Fitting a Nanobody to a Bacterial SbsA Ig-like Domain

The starting design is a 116-residue nanobody that sits against loops of its target, a bacterial SbsA Ig-like domain-containing protein. All structures and binding outcomes here are modelled predictions, not measurements.

Target sequence: MKKTHAITLAASLGVALAYGAGNEITVGNMPPSVVKTVPACGDTEVDPDLKEITVTFSKDMMTEKMWSVCQISSEHYPKRRKDLFYRDGRTFVFPVILKPGKTYVMWFNRAQYNSFRDTGNRPAVPYQLVFKTKDK

Starting nanobody: EVQLVESGGGLVQAGGSLRLFCAASGFTVSDYYIAWLRQAPGKRREWVALIAPKGRTYYADSVKDRFTISRDNAKNTVSLQMNSLKPEDTAIYFCARYGPNVPTLWGQGTQVTVSS

Here is the predicted structure of the unmutated complex.
């Protein structure tokens, strides 16, 4: 007698697991994601005089030294111009000194380095930023 | 080598209290965020409490006003005072470290069992 319409039972079980108290999927209980960067990922004409890289998250973050910015190599990682900080509750700022004609790669969170976290301690989905500066 | 070791778990009756300890070695606890998380059987690991380097504390709604996270810099430990315990607080409790330029570090966990 447990044969119900498989769609109904599966939907009921899935809904209970997905929408139950403590397990409900809402905007508020899902991890933060990167929604915008400056420069945009994939931009190959970035001004080498750009003074800061910014990353905007989908949710309010823990902002007091709660971040993980990772390199793939020192050659493709920008020089830090001054201390990292959040401009507001969602926009992280990495002040930089860039060189012309260079490709830069940065990770914002990775599996073991995941300290970009919302106010509920949820780690942000890892995001790779790749861009290239103009030649002189 | 960096390490976190939890202790203080055990069996307690509902309504009772228990204090957990997280001992750190190889780093200073006040330089990082230290958190308590827990994992009940069949459930995902969930955060419980967190203390920032400057001492601000954060709590999950389910434990707010019942649990207190605190730090003892002289002993290099973080503790979790758990009051008014409920059967749904039964879990393995872990401490963790977060912060810039370090990987997330986990302890091995300590079992808390709350009987009705």
């Amino acid at each position: 007698m447990k044969k119900t319409h498989a769609i109904t039972l599966a939907a009921s079980l899935g809904v209970a697991l997905a929408y139950g108290a403590g397990n409900e999927i809402t905007v508020g209980n899902m991890p933060p994601s990167v929604v915008k960067t400056v420069p945009a990922c994939g931009d190959t004409e970035v001004d080498p005089d750009l003074k800061e890289i910014t990353v905007t998250f989908s949710k309010d973050m823990m902002t007091e030294k709660m971040w993980s910015v990772c390199q793939i190599s020192s050659e493709h990682y920008p020089k830090r111009r001054k201390d990292l900080f959040y401009r507001d509750g969602r926009t992280f700022v990495f002040p930089v000194i860039l060189k012309p004609g260079k490709t830069y790669v940065m990770w914002f969170n990775r599996a073991q380095y995941n300290s970009f976290r919302d106010t509920g301690n949820r780690p942000a989905v890892p995001y790779q930023l790749v861009f290239k500066t103009k030649d002189k | 080598e960096v390490q976190l070791v939890e202790s203080g778990g055990g069996l307690v009756q509902a309504g009772g209290s228990l204090r957990l300890f997280c001992a750190a070695s190889g780093f200073t606890v006040s330089d990082y965020y230290i958190a308590w998380l827990r994992q009940a059987p069949g459930k995902r690991r969930e955060w419980v409490a967190l203390i920032a380097p400057k001492g601000r504390t954060y709590y999950a709604d389910s434990v707010k006003d019942r649990f207190t996270i605190s730090r003892d810099n002289a002993k290099n430990t973080v503790s979790l005072q758990m009051n008014s315990l409920k059967p749904e607080d039964t879990a393995i409790y872990f401490c963790a470290r977060y912060g810039p330029n370090v990987p997330t570090l986990w302890g091995q966990g300590t079992q808390v069992t709350v009987s009705s």

Numbering is sequential along each chain, and residues are the nanobody's unless marked as the target's. Y33 in CDR1 and L50, K54 and Y58 in CDR2 cover target M62, E64 and M66, while framework W47 meets target G120 and N121. In CDR3, Y98, P100 and P103 supply packing, and G99 and T104 hydrogen-bond to target Q112, N114 and S115. Each variant is made from the incumbent, the best design so far, and replaces it only if predicted to bind better.

Problem: Is predicted binding preserved, improved or reduced following Y33I and Y58R?

Solution: Preserved, so the incumbent stays. Isoleucine keeps the contact with target M66 but has no hydroxyl to bond to target E64's backbone. Arginine leaves target M62 and only grazes T119. These lost contacts do not explain the even result.

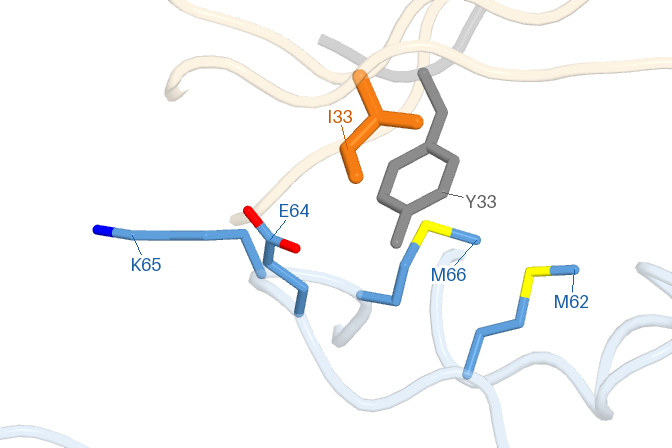
Y33I near target E64 and M66, with the old side chain gray, the new one orange and target residues blue. Dashes in these pictures mark polar contacts in a single prediction; the text counts only contacts that most of the models share.

Problem: Which label fits the predicted effect of V102L in CDR3: beneficial, detrimental or neutral?

Solution: Detrimental. Like valine, leucine only brushes the target, but T104 loses its hydrogen bonds to target Q112 and N114. The longer side chain may unsettle the loop, despite new bonds elsewhere.

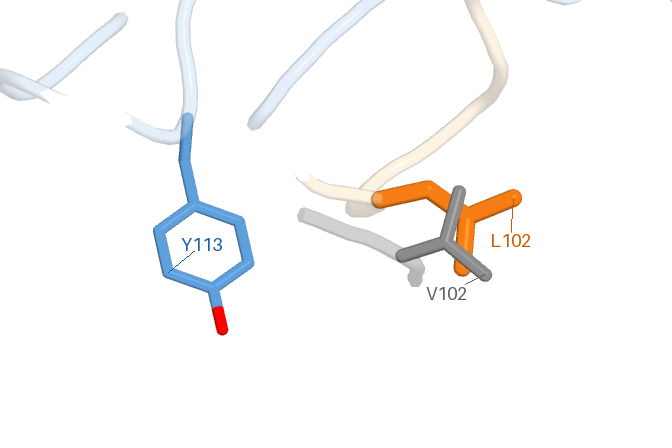
V102L beside target Y113.

Problem: Is the G99N variant a weaker or stronger partner for the target?

Solution: Weaker, the model suggests. Glycine's backbone bond to target S115 disappears, asparagine finds no lasting contact, and the nanobody docks differently. Adding a side chain here may reshape CDR3.

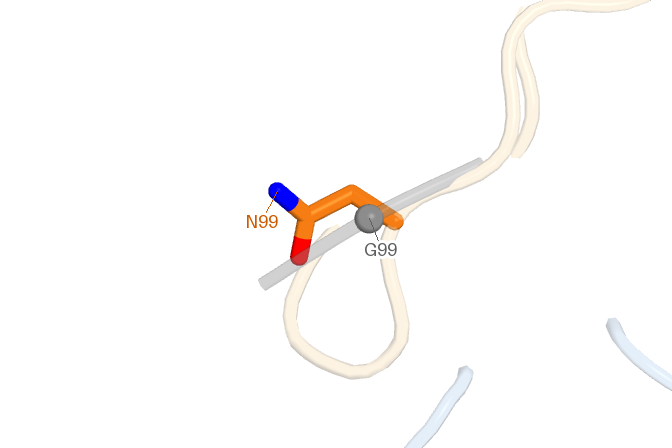
G99N, with the old binder laid onto the new pose.

Problem: Would the Y58V, Y98L, P100N variant bind more weakly than the incumbent, or more strongly?

Solution: More weakly, by prediction. The pose shifts, and valine moves from target M62 to T119. Leucine loses tyrosine's packing on target M66 and R117, while asparagine trades proline's contacts with target K65 and W67 for M66 and a bond to S115. No single mutation can be blamed.

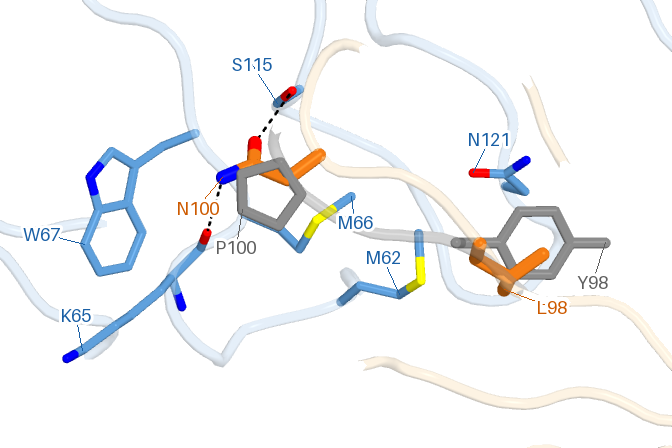
Y98L and P100N near target M62, M66 and S115, with the old binder laid onto the new pose.

Problem: Would V102T be expected to compromise the nanobody's hold?

Solution: Yes, it likely would. Threonine is valine's size but polar, and it too only skims the target. N101 gains bonds to target W67 and V69, yet P103 and T104 lose their grip on target Q112. As with leucine, the cost seems to fall on the neighbors.

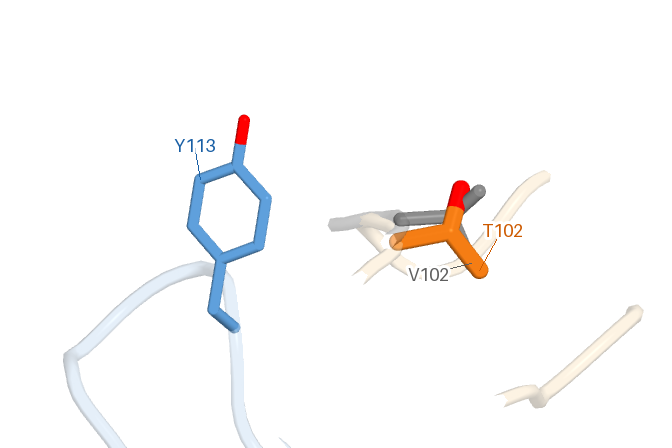
V102T beside target Y113.

Problem: Tighter or looser binding after Y58W, G99Q and V102M?

Solution: Looser, in the model. Tryptophan lies on target T119 instead of M62, glutamine loses the bond to target S115, and methionine makes no stable contact. The pose shifts and Y98 leaves target M66, perhaps a joint effect of three larger side chains.

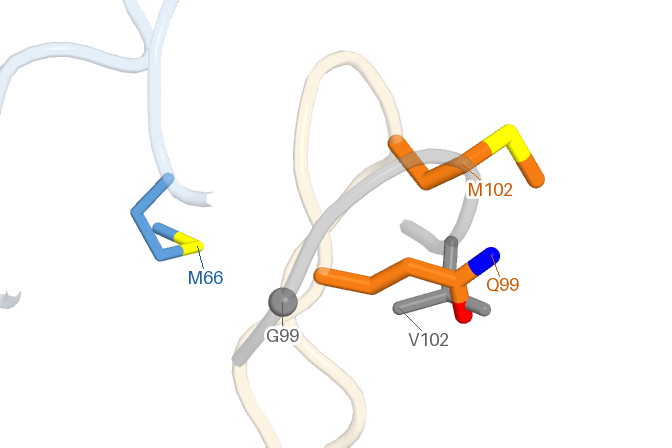
G99Q and V102M with target M66, the old binder laid onto the new pose.

Problem: Does G99T preserve, improve or reduce predicted binding?

Solution: It improves it, and this variant becomes the incumbent. Threonine, like asparagine, loses the bond to target S115. In this shifted pose, however, Y98 bonds to that serine, Y58 reaches target T119, and D61 forms a salt bridge with target R122. The benefit appears to be indirect.

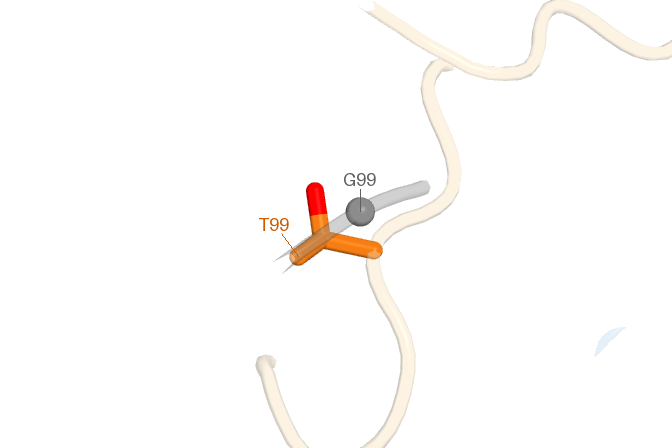
G99T, with the old binder laid onto the new pose.

Problem: Are K54Y and T104Q together beneficial, detrimental or neutral?

Solution: Strongly detrimental, by prediction. Tyrosine keeps lysine's packing and backbone bond with target E64, and position 104 has no steady contact before or after. The pose shifts and Y98 switches its bond from target S115 to N121, which hardly explains so large a drop.

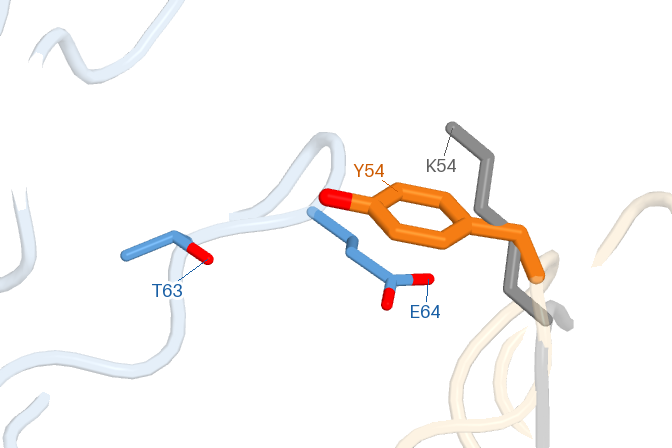
K54Y beside target T63 and E64.

Problem: Is the P53L, K54Y, T104Q variant a weaker or stronger partner?

Solution: Far weaker, the model indicates. Leucine in CDR2 adds a backbone bond to target E64 and packs against K65, while L50 loses target M62. Y54 still holds target E64 and Q104 remains unengaged. The extra contacts do not rescue the pair.

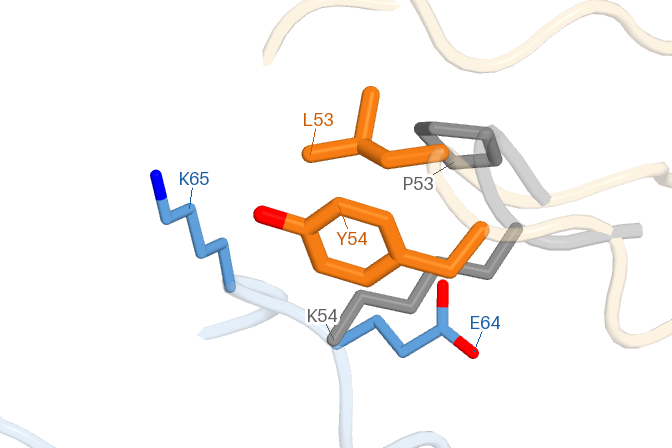
K54Y and P53L beside target E64 and K65.

Problem: Would T104Q alone bind more weakly than the incumbent, or more strongly?

Solution: More weakly, the prediction says. Where threonine had no steady partner, the longer glutamine bonds to target S12 and touches L13, outside the main site, as the pose shifts. T104Q thus plausibly accounts for part of the previous two losses.

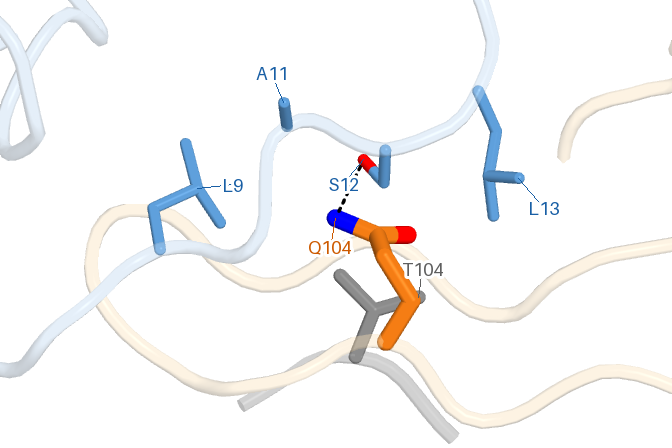
T104Q near target S12 and L13.

Problem: Would A52V, Y58G and Y98N be expected to compromise the hold?

Solution: Yes, severely, and the model finds no reliable pose. Position 52 in CDR2 gains bulk beside target E64, while the rings that covered target M62 and M66 are removed. Losing that nonpolar cover is a plausible cause, though untested separately.

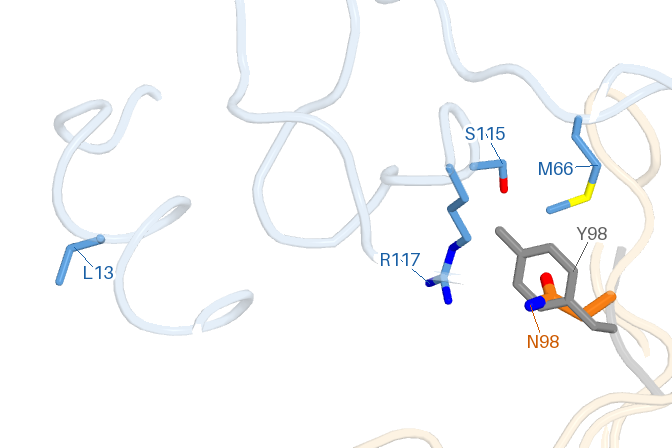
Y98N with target M66, S115 and R117.

Problem: Tighter or looser binding after Y33S and K54Y?

Solution: Tighter, by prediction, giving a new incumbent. Serine keeps target M66 but releases E64, which Y54 still holds and A52 now presses against. Y98 bonds to target N121 instead of S115, and the D61 salt bridge goes. A smaller residue 33 may let CDR2 settle closer, but neither mutation is tested alone.

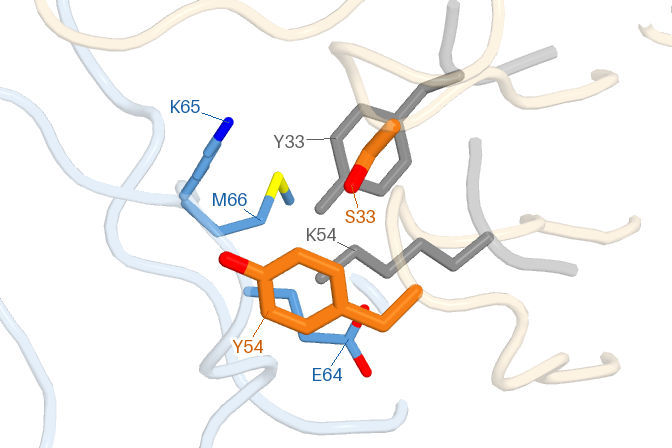
Y33S and K54Y near target E64, K65 and M66.

Problem: Is predicted binding preserved, improved or reduced following S33Y, P53L and P103K?

Solution: Greatly reduced. Tyrosine regains target E64 and leucine reaches target K65, but lysine loses proline's packing on target Y113. In the shifted pose, L50 leaves target M62 and Y98 lets go of target R117 and N121. These losses seem to outweigh the gains.

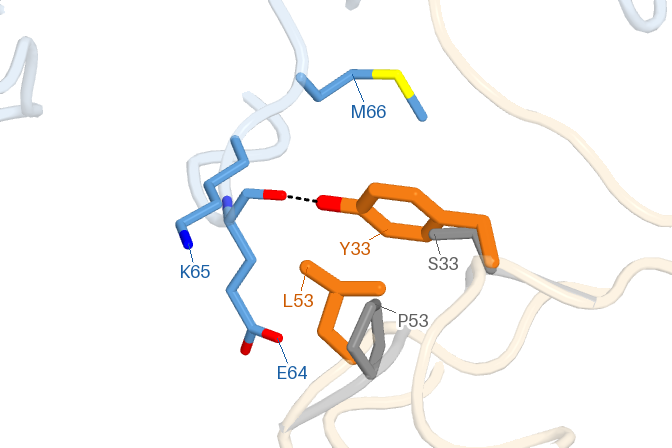
S33Y and P53L near target E64, K65 and M66, with the old binder laid onto the new pose.

Problem: Is Y58W predicted to be beneficial, detrimental or neutral?

Solution: Strongly detrimental. Tryptophan touches target M62 and T119 just as tyrosine does, while N101 loses a backbone bond to target W67. The larger ring may fit poorly, but the contacts leave the size of the loss unexplained.

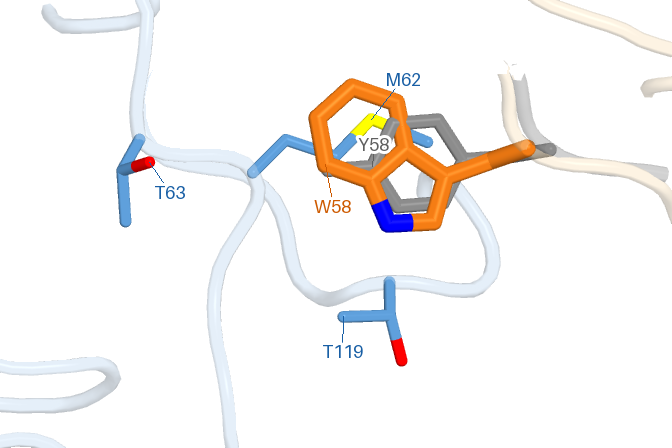
Y58W near target M62, T63 and T119.

Problem: Is the Y98F variant a weaker or stronger partner?

Solution: Weaker, in the model. Phenylalanine still lies against target M66 and R117 but loses both the packing and the hydrogen bond with target N121. Only the hydroxyl is removed, so that group probably matters.

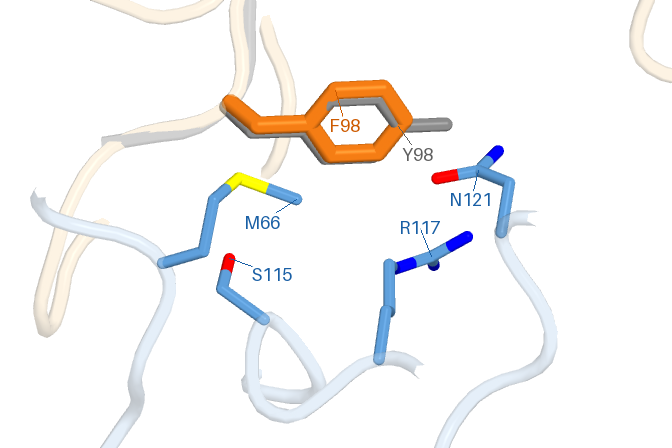
Y98F among target M66, R117 and N121.

Problem: Would the Y54M, Y98L, P100M variant bind more weakly than the incumbent, or more strongly?

Solution: Far more weakly, by prediction, with no trustworthy pose. Three rings that met target E64, M66 and W67 give way to flexible side chains. Hydrophobicity alone seems a poor substitute for their shapes.

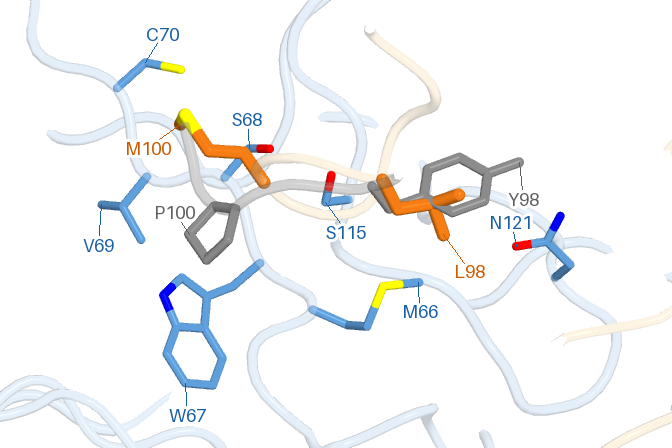
Y98L and P100M near target M66, W67 and N121, with the variant laid onto the earlier design's pose.

Problem: Would A52N, T99G and V102T be expected to compromise the hold?

Solution: No, it should tighten, and this variant becomes the incumbent. Asparagine's amide hydrogen-bonds to target E64, where alanine only packed. Glycine recovers its backbone bond to target S115, and T104 again bonds to target Q112 and N114, while T102 stays peripheral. V102T and glycine 99 each fared worse in earlier comparisons, so context appears to matter, and credit belongs to the combination.

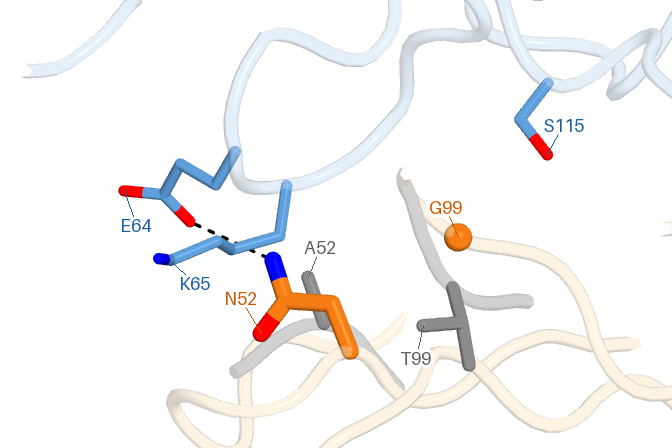
T99G and A52N near target E64, K65 and S115.

Problem: Tighter or looser binding after Y54Q, Y98F and T104I?

Solution: Much looser, by prediction. Glutamine keeps target E64 but loses K65, and phenylalanine again forfeits the bond to target N121. Isoleucine retains the backbone-to-backbone bond with target Q112 but, lacking a hydroxyl, loses threonine's other bonds to that residue and N114.

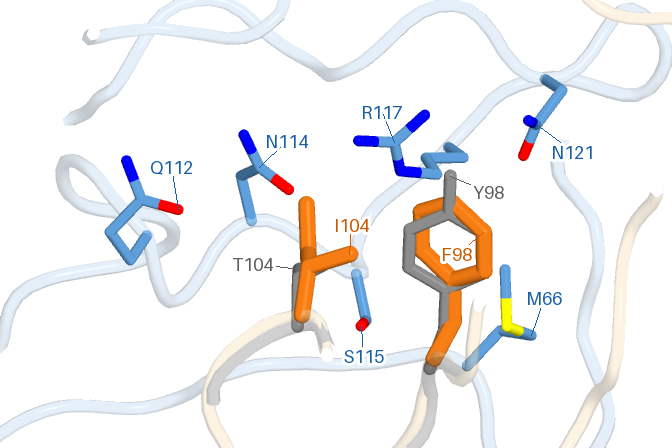
Y98F and T104I near target Q112, N114 and N121, with the old binder laid onto the new pose.

The best design overall carries Y33S, A52N, K54Y and V102T, with glycine restored at 99. It is predicted to bind far better than the start, through a confidently modelled interface.

Final nanobody: EVQLVESGGGLVQAGGSLRLFCAASGFTVSDYSIAWLRQAPGKRREWVALINPYGRTYYADSVKDRFTISRDNAKNTVSLQMNSLKPEDTAIYFCARYGPNTPTLWGQGTQVTVSS

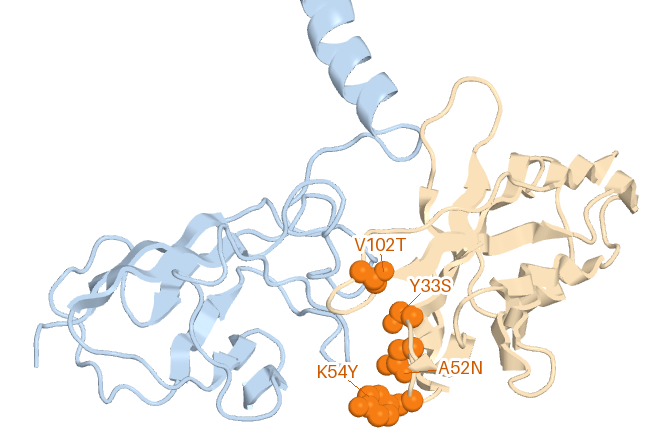
The final complex, with the target pale blue, the binder pale orange and side chains that differ from the start as orange spheres.

What does this target want? The predictions favor nonpolar cover for target M62 from W47, L50 and Y58. At target E64 and K65, they favor a hydrogen-bonding N52 beside the rings of P53 and Y54, with a small residue at 33, although these substitutions succeed only in combinations.

In CDR3, they favor tyrosine at 98, whose ring covers target M66 and R117 while its hydroxyl reaches N121. Prolines at 100 and 103 pack against target W67 and Y113, and threonine at 104 bonds to target Q112 and N114. Glycine at 99 suits the final pose, though threonine helps in an earlier one.

They disfavor tryptophan at 58, loss of the ring or hydroxyl at 98, asparagine at 99, larger side chains at 102 and glutamine at 104. A new contact is no guarantee of a predicted gain, so each mutation is best judged by what happens across the whole interface.